Mutating a nanobody against a DUF433 domain-containing protein

The starting design is a nanobody (VHH) of 116 residues, modelled in complex with a bacterial DUF433 domain-containing protein. All structures and binding effects described here are predictions, and none has been measured.

Target sequence: MNTKGRKPDPPGDWRDRISVDPNVCHGKPCIKGTRIMVSIILDYLSASEPVEEIVRQYPSLTREDIQAAMQYAAWLAHEEEEHPLHSETTV

Starting design: EVKLVESGGGLVQPGGSLRLSCAASGSILSFPLMGWYRQTPGKQRDLVADISRSGSTYYGDSVKGRFTISRDNTKNTVYLQMNSLKPEDTAVYYCYGLSRSHQSYWGQGTQVTVSS

Modelled complex:
């Protein structure tokens, strides 16, 4: 409810902007309504490309789409923390 | 490679319930995310619900409060309980899993038809 205070807005769920379809991007996560893989966006970000340059290269993207790609990566990293090697390996 | 097989679809009257099952041929712990999409002819697949290995759930807006996703790691099965079904829920329901390599795996789909 309180989306404008000192607290950061809760991040939108990345699933609002990222989808999976076997016939799009060979079944890899893509920005909804495009054929732009999340991994491509993350590659640009990891190479320190400014968000403005990413949008220039892919005019169909919004800044919110790029944020969703980062949210996806962060979600995945947190998911791996919740399943440490001990719980994922047979000991 | 893990195979996904859906069951539990069928014909039901509006207001009815169905429970879909997605049985995996191997451990569902290999998928950070598993869940359900649905598709009507001529439209893109819509995310219905998914569940992480940790048990965190997500629901599409059109099914919140009516559908419940759950998982049973010992049976390597994911379930979708669908209550208060509406004609708009008529679709082919696909089980999916998203691997750590960001590759999706899909079942062959099960038809759900909600009609008088």
């Amino acid at each position: 409810m309180n989306t404008k205070g000192r607290k950061p807005d809760p991040p939108g769920d990345w699933r609002d902007r990222i989808s999976v379809d076997p016939n799009v991007c060979h079944g890899k996560p893509c920005i909804k309504g495009t054929r732009i893989m999340v991994s491509i966006i993350l590659d640009y970000l990891s190479a320190s490309e400014p968000v403005e340059e990413i949008v220039r290269q892919y005019p169909s993207l919004t800044r919110e789409d790029i944020q969703a790609a980062m949210q996806y990566a962060a979600w995945l990293a947190h998911e791996e923390e919740e399943h440490p090697l001990h719980s994922e390996t047979t000991v | 490679e893990v195979k996904l097989v859906e069951s539990g679809g069928g014909l039901v009257q509006p207001g009815g319930s169905l429970r879909l099952s997605c049985a995996a041929s191997g451990s569902i712990l290999s998928f950070p995310l598993m869940g359900w999409y649905r598709q009507t002819p001529g439209k893109q697949r819509d995310l219905v619900a998914d569940i992480s290995r940790s048990g965190s759930t997500y629901y599409g807006d059109s099914v919140k409060g009516r559908f419940t996703i759950s998982r049973d790691n010992t049976k390597n099965t994911v379930y979708l309980q669908m209550n208060s079904l509406k004609p708009e829920d008529t679709a082919v329901y696909y089980c999916y899993g998203l691997s750590r390599s960001h590759q999706s795996y899909w079942g062959q789909g099960t038809q759900v038809t909600v009609s008088s």

Residues are numbered sequentially along each chain, not by an antibody scheme. The binder's CDR1 rests on the target helix bearing W75 and L76. In CDR2, D50 forms a salt bridge with target R15, Y58 lies against target D13 and R15, and S52, R53 and S54 engage the target's acidic E79 and E80. CDR3 reaches target Y72, L76 and the loop from H26 to P29, while framework residues Y37, R45 and W106 cover target V20 and P22. Each round mutates the best design so far and is compared with it.

Round 1. The mutations are S to D at position 101, H to S at 102 and Q to L at 103, all in CDR3. The variant comes out ahead in the prediction and becomes the best design so far. S102 keeps the histidine's hydrogen bond to target Y72 and its contact with P29, but not with L76. L103 trades a hydrogen bond to the target's H26 backbone for packing against K28, and D101 makes no lasting contact. Binder S104 loses its backbone pairing with target G27, so the contacts offer no clear reason for the gain.

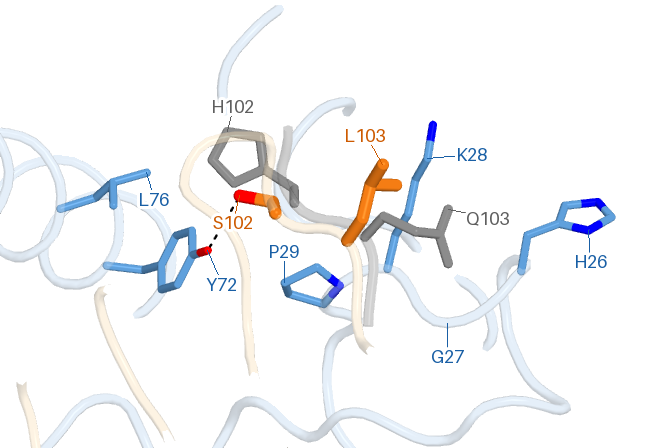
H102S and Q103L near target H26, K28, P29 and Y72, with old side chains gray, new ones orange and target residues blue. Each close-up shows one of several predicted models, with close polar atoms joined by dashes; the discussion ignores those that don't recur across predictions.

Round 2. S to W at position 102 is combined with L to Q at 103. The predicted effect is negative, and neither is kept. The tryptophan spreads across target P29, V38, S39, L42, Y72 and L76, and Q103 hydrogen-bonds to target K28. The serine's bond to target Y72 disappears, as does binder R53's contact with target H83. Broader contact does not by itself make a better design.

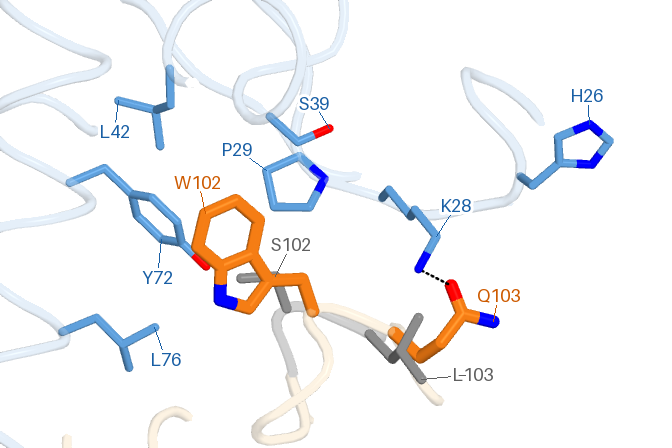
S102W and L103Q among target K28, P29, L42, Y72 and L76.

Round 3. P to I at position 32 and Y to R at 58 are predicted to be strongly deleterious and are discarded. No reliable binding pose emerges. The proline had rested on target L76, and the tyrosine had hydrogen-bonded to target D16. Arginine could be repelled by target R15, though a more flexible CDR1 may also contribute.

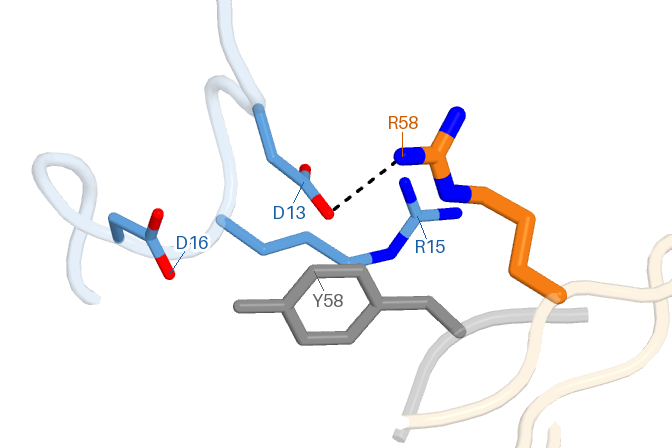
Y58R beside target D13, R15 and D16.

Round 4. With Y to K at position 58 and S to L at 102, the variant falls far behind in the prediction and is dropped. Its placement on the target is uncertain. Lysine again brings positive charge toward target R15, while leucine cannot reproduce the serine's hydrogen bond to target Y72. Either could be responsible.

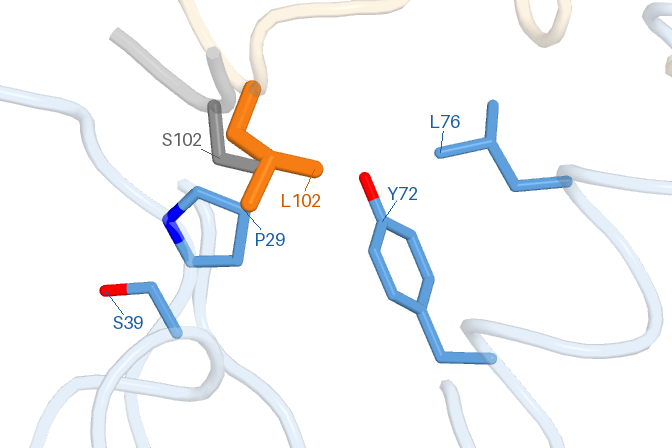
S102L near target P29, S39, Y72 and L76.

Round 5. The mutations are P to F at position 32 and L to G at 103. Their predicted effect is negative, so the best design so far stands. F32 adds target W75 to the proline's contact with L76, but G103 gives up target K28 and only grazes G27. Binder L98, R100 and S102 lose their packing against target Y72, E80 and P29, respectively. Despite some new contacts elsewhere, CDR3 appears to sit less snugly.

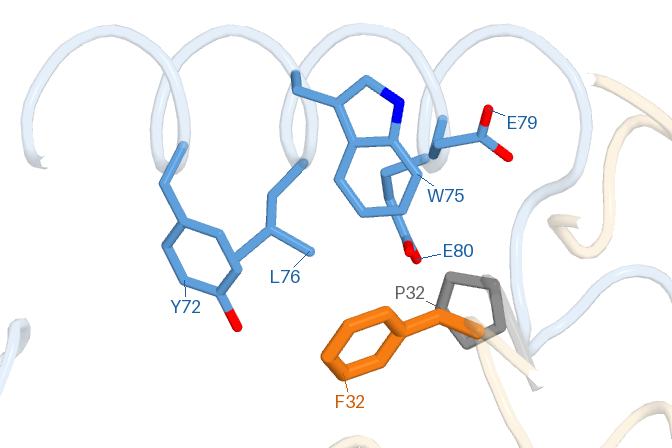
P32F beside target W75 and L76.

Round 6. D to P at position 50, R to S at 53 and S to F at 102 together have a strongly negative predicted effect and are rejected. The model finds no dependable pose. The CDR2 mutations remove the side chains that formed salt bridges with target R15 and E80, and phenylalanine lacks the hydroxyl that bonded to target Y72. Proline may also distort the binder's strand.

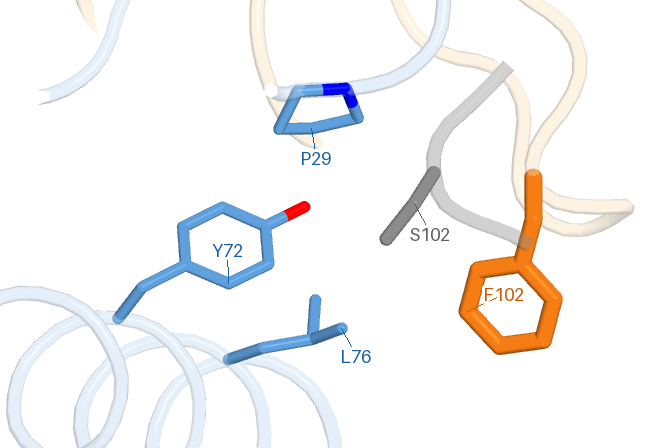
S102F, overlaid on the earlier design's pose, near target P29, Y72 and L76.

Round 7. This round makes P to K at position 32, Y to L at 58 and L to M at 103. It comes out far behind in the prediction and is set aside. With the pose unresolved, only the old contacts offer clues: lysine is a doubtful partner for hydrophobic target L76, and leucine cannot hydrogen-bond to target D16. Methionine is a milder change beside target K28.

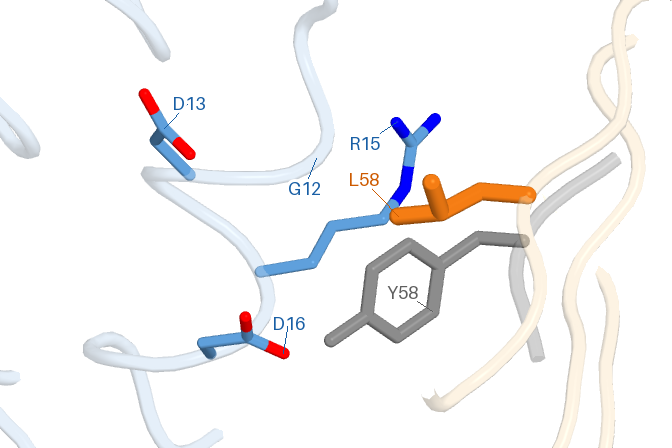
Y58L beside target D13, R15 and D16.

Round 8. R to Q at position 53 and S to T at 102 are predicted to be highly deleterious, and both are abandoned. No convincing complex forms. Threonine retains a hydroxyl but adds a branch near target P29 and Y72. Glutamine lacks the charge that paired with target E80, a plausible but unisolated cause.

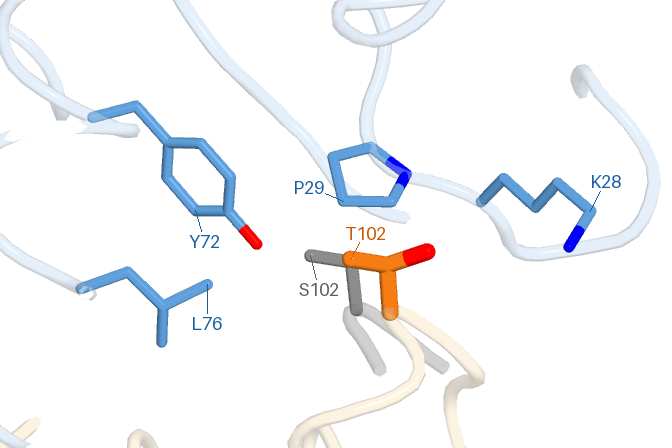
S102T near target P29, Y72 and L76.

Round 9. The binder receives L to V at position 33, D to E at 50 and L to D at 103. The predicted effect is strongly negative, and none is retained. The pose is again uncertain. Valine shortens the side chain that met target W14 and W75, glutamate may overreach the salt bridge to target R15, and aspartate replaces nonpolar contact with target K28 by a charge. Seemingly suitable charges are not enough here.

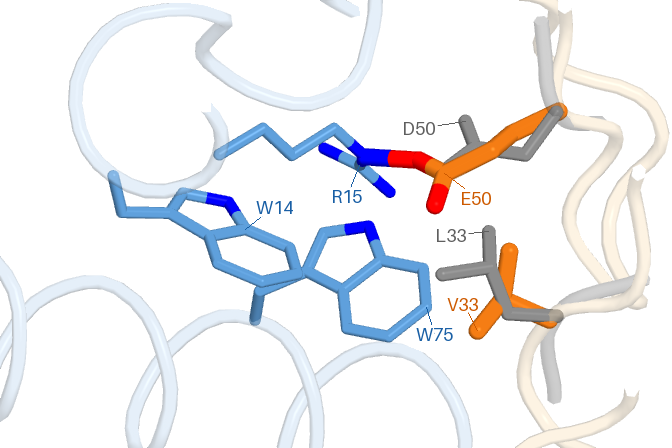
L33V and D50E beside target W14, R15 and W75.

Round 10. The mutations are L to A at position 33, S to N at 52 and Y to G at 58. They are predicted to be beneficial, and all three enter the best design so far. The pose shifts. A33 leaves target W14 but stays on W75, and G58 only brushes target R15. N52 replaces the serine's hydrogen bond to target E79 with one to the W75 backbone, and also lies against that residue. Binder D50 now touches W75 too, while R53 moves its salt bridge from target E80 to E79. The smaller side chains may let the binder settle around W75, although no single mutation can take the credit.

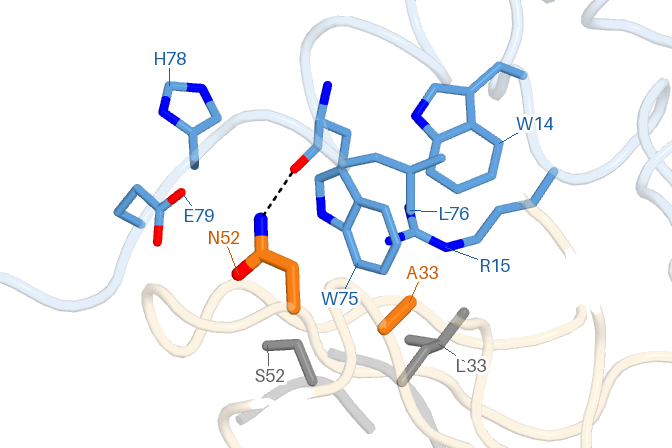
L33A and S52N around target W14, W75 and E79.

Round 11. R to D at position 53, Y to V at 59 and S to N at 104 leave the variant far behind in the prediction, and it is discarded. It has no trustworthy pose. Aspartate puts a negative charge where arginine paired with target E79, which probably causes repulsion. Asparagine may disturb the hydrogen bonds from S104 to target G27, which include the regained backbone pairing. Binder Y59 had made only marginal contact.

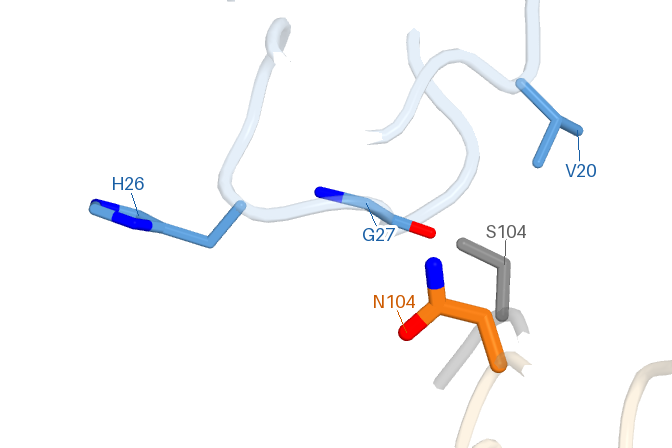
S104N, overlaid on the earlier design's pose, near target V20, H26 and G27.

Round 12. D to V at position 50, S to L at 102 and L to Y at 103 have a large negative predicted effect and are not kept. The model cannot place the binder with any certainty. Valine removes the salt bridge to target R15, while the other mutations add bulk near target K28 and P29. The lost charge pair is a reasonable suspect.

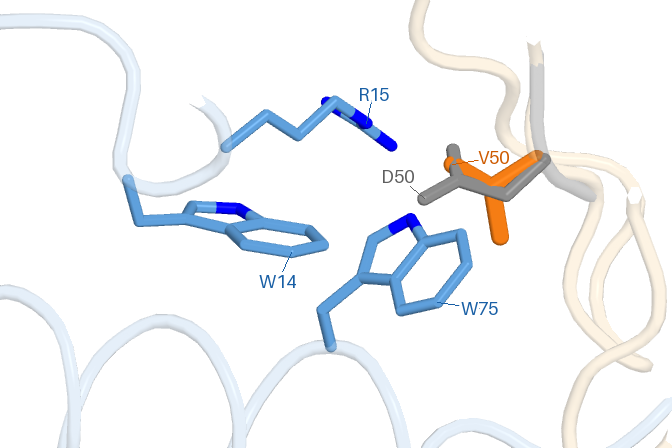
D50V, overlaid on the earlier design's pose, beside target W14, R15 and W75.

Round 13. The pair T to V at position 57 and S to I at 102 is predicted to be strongly deleterious and is dropped. V57, like the threonine, hardly reaches target R15. I102 rests against target P29, which the serine only skims in the shifted pose. These modest differences do not explain so large a setback.

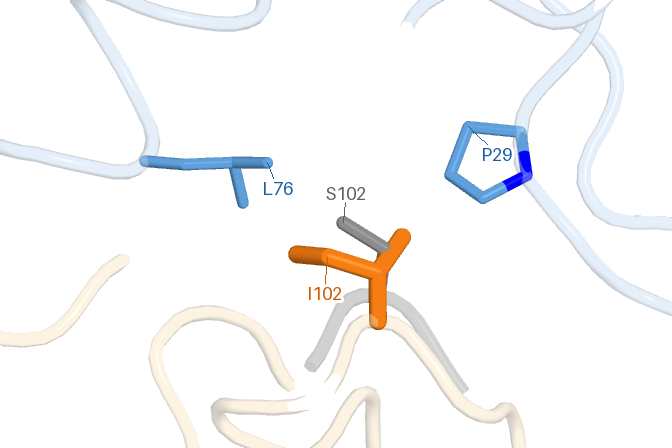
S102I near target P29 and L76.

Round 14. S to W at position 102 and L to Q at 103 are tried again. The variant comes out ahead in the prediction and becomes the best design so far. W102 covers the largely hydrophobic patch of target P29, V38, S39, L42, Y72 and L76. Q103 hydrogen-bonds to the target's H26 backbone, and binder S56 gains contact with target W75, though binder Y37 loses its bond to target V20. The same pair fell behind in round 2, so its value depends on the round 10 mutations. Perhaps the tryptophan now costs less, because the serine it replaces no longer bonds to target Y72.

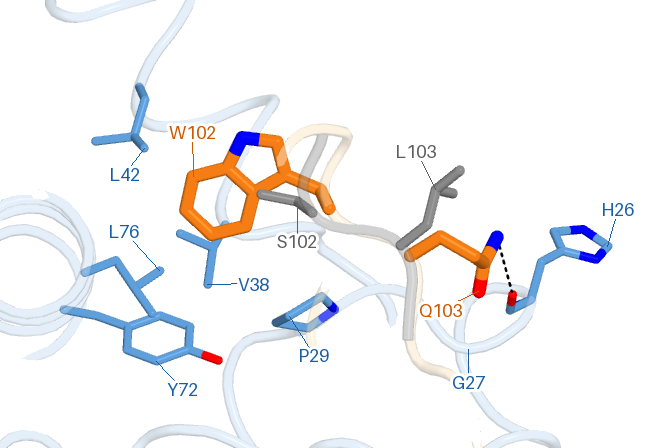
S102W and L103Q among target H26, P29, V38, L42, Y72 and L76.

Round 15. For S to K at position 56 with W to S at 102, the predicted effect is negative, and the best design so far is unchanged. K56 gives up the serine's hydrogen bond and packing with target W75 and meets target H78 instead. S102 leaves the hydrophobic patch mostly uncovered. Binder Y37 regains its bond to target V20, apparently too little to compensate.

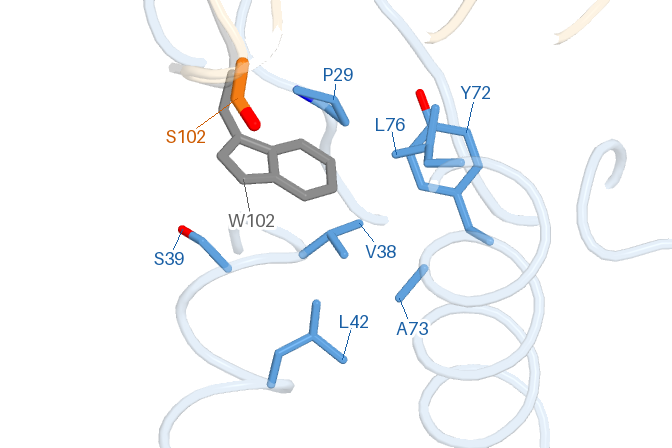
W102S beside target P29, V38, L42, Y72 and L76.

Round 16. I to P at position 51 and S to A at 56 come out far behind in the prediction and are rejected. No credible pose is found. Alanine lacks the hydroxyl that bonded to target W75. I51 scarcely met the target, so any harm from proline probably comes through the shape of CDR2.

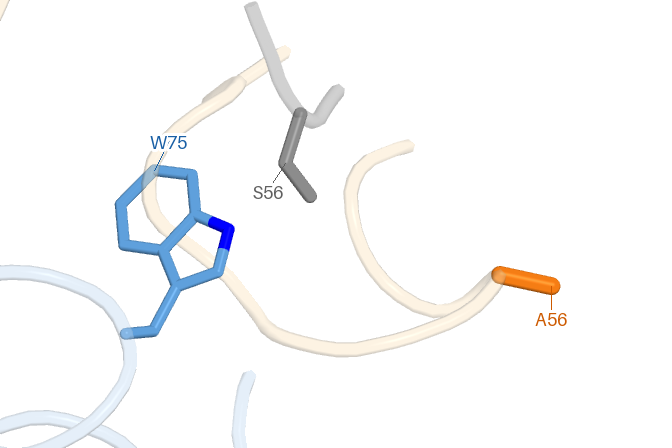
S56A, overlaid on the earlier design's pose, beside target W75.

Round 17. The mutations R to K at position 53 and S to H at 104 are predicted to be highly deleterious and are not adopted. K53 preserves the salt bridge to target E79 but not the arginine's packing. H104 keeps the backbone pairing with target G27 and touches V20 and P29, yet loses the serine's other hydrogen bond to G27. Binder Q103 also loses its bond to target H26, and S56 its packing against target W75. The larger ring may unsettle the fit along this loop.

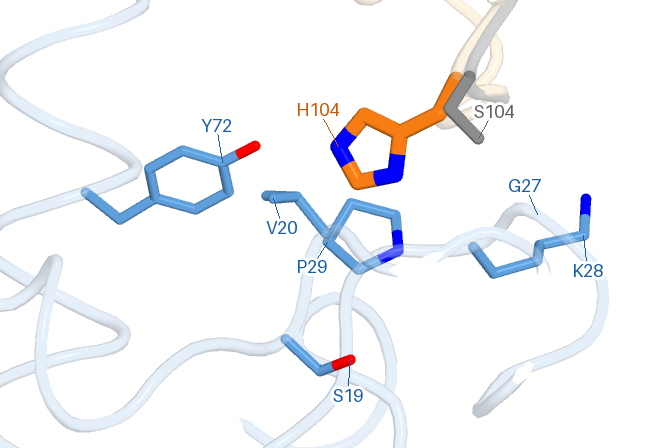
S104H among target V20, G27, K28 and P29.

Round 18. W to F at position 102 and S to A at 104 have a negative predicted effect and are left out. F102 covers the tryptophan's patch except for target S39. A104 loses the hydrogen bonds to target G27, and binder L47 and S56 lose packing against target R15 and W75. A new bond from Q103 to target K28 seems not to repay these losses.

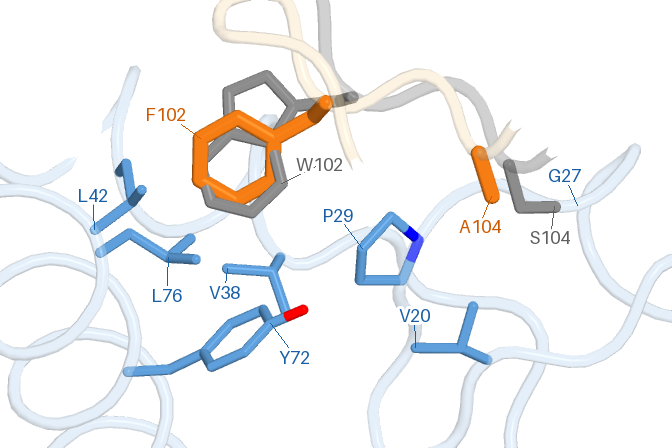
W102F and S104A among target V20, G27, P29, Y72 and L76.

The best design overall is that of round 14, which comes out far ahead of the start in the prediction and has a well-defined modelled interface. It carries L to A at position 33, S to N at 52, Y to G at 58, S to D at 101 and H to W at 102, with position 103 back at its original Q.

Final design: EVKLVESGGGLVQPGGSLRLSCAASGSILSFPAMGWYRQTPGKQRDLVADINRSGSTGYGDSVKGRFTISRDNTKNTVYLQMNSLKPEDTAVYYCYGLSRDWQSYWGQGTQVTVSS

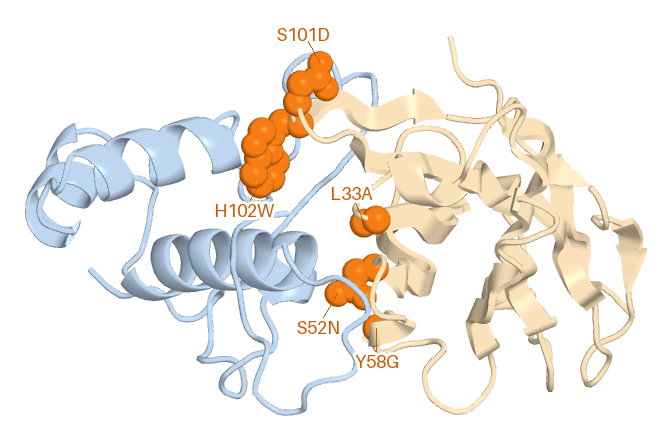
The whole final complex, with the target pale blue, the binder pale orange and side chains that differ from the start as orange spheres.

The predictions favor a binder that surrounds target W75 with compact side chains: A33 for nonpolar contact, and N52 and S56 for hydrogen bonds. They favor D50 opposite target R15 and R53 opposite target E79. With the combination of A33, N52 and G58 in place, they favor tryptophan at 102 on the patch around target P29, V38, L42, Y72 and L76. Beside it, polar Q103 and small S104 hydrogen-bond to the target backbone at H26 and G27. P32 and L98 supply nonpolar contact with target L76, and framework Y37 and W106 cover target V20.

The predictions discourage replacing P32, D50, R53, S56 or S104, placing positive charge at 58, and introducing proline at 50 or 51. Because these mutations always came with others, each warning is an inference, and a side chain favored in one pose may not be favored in another.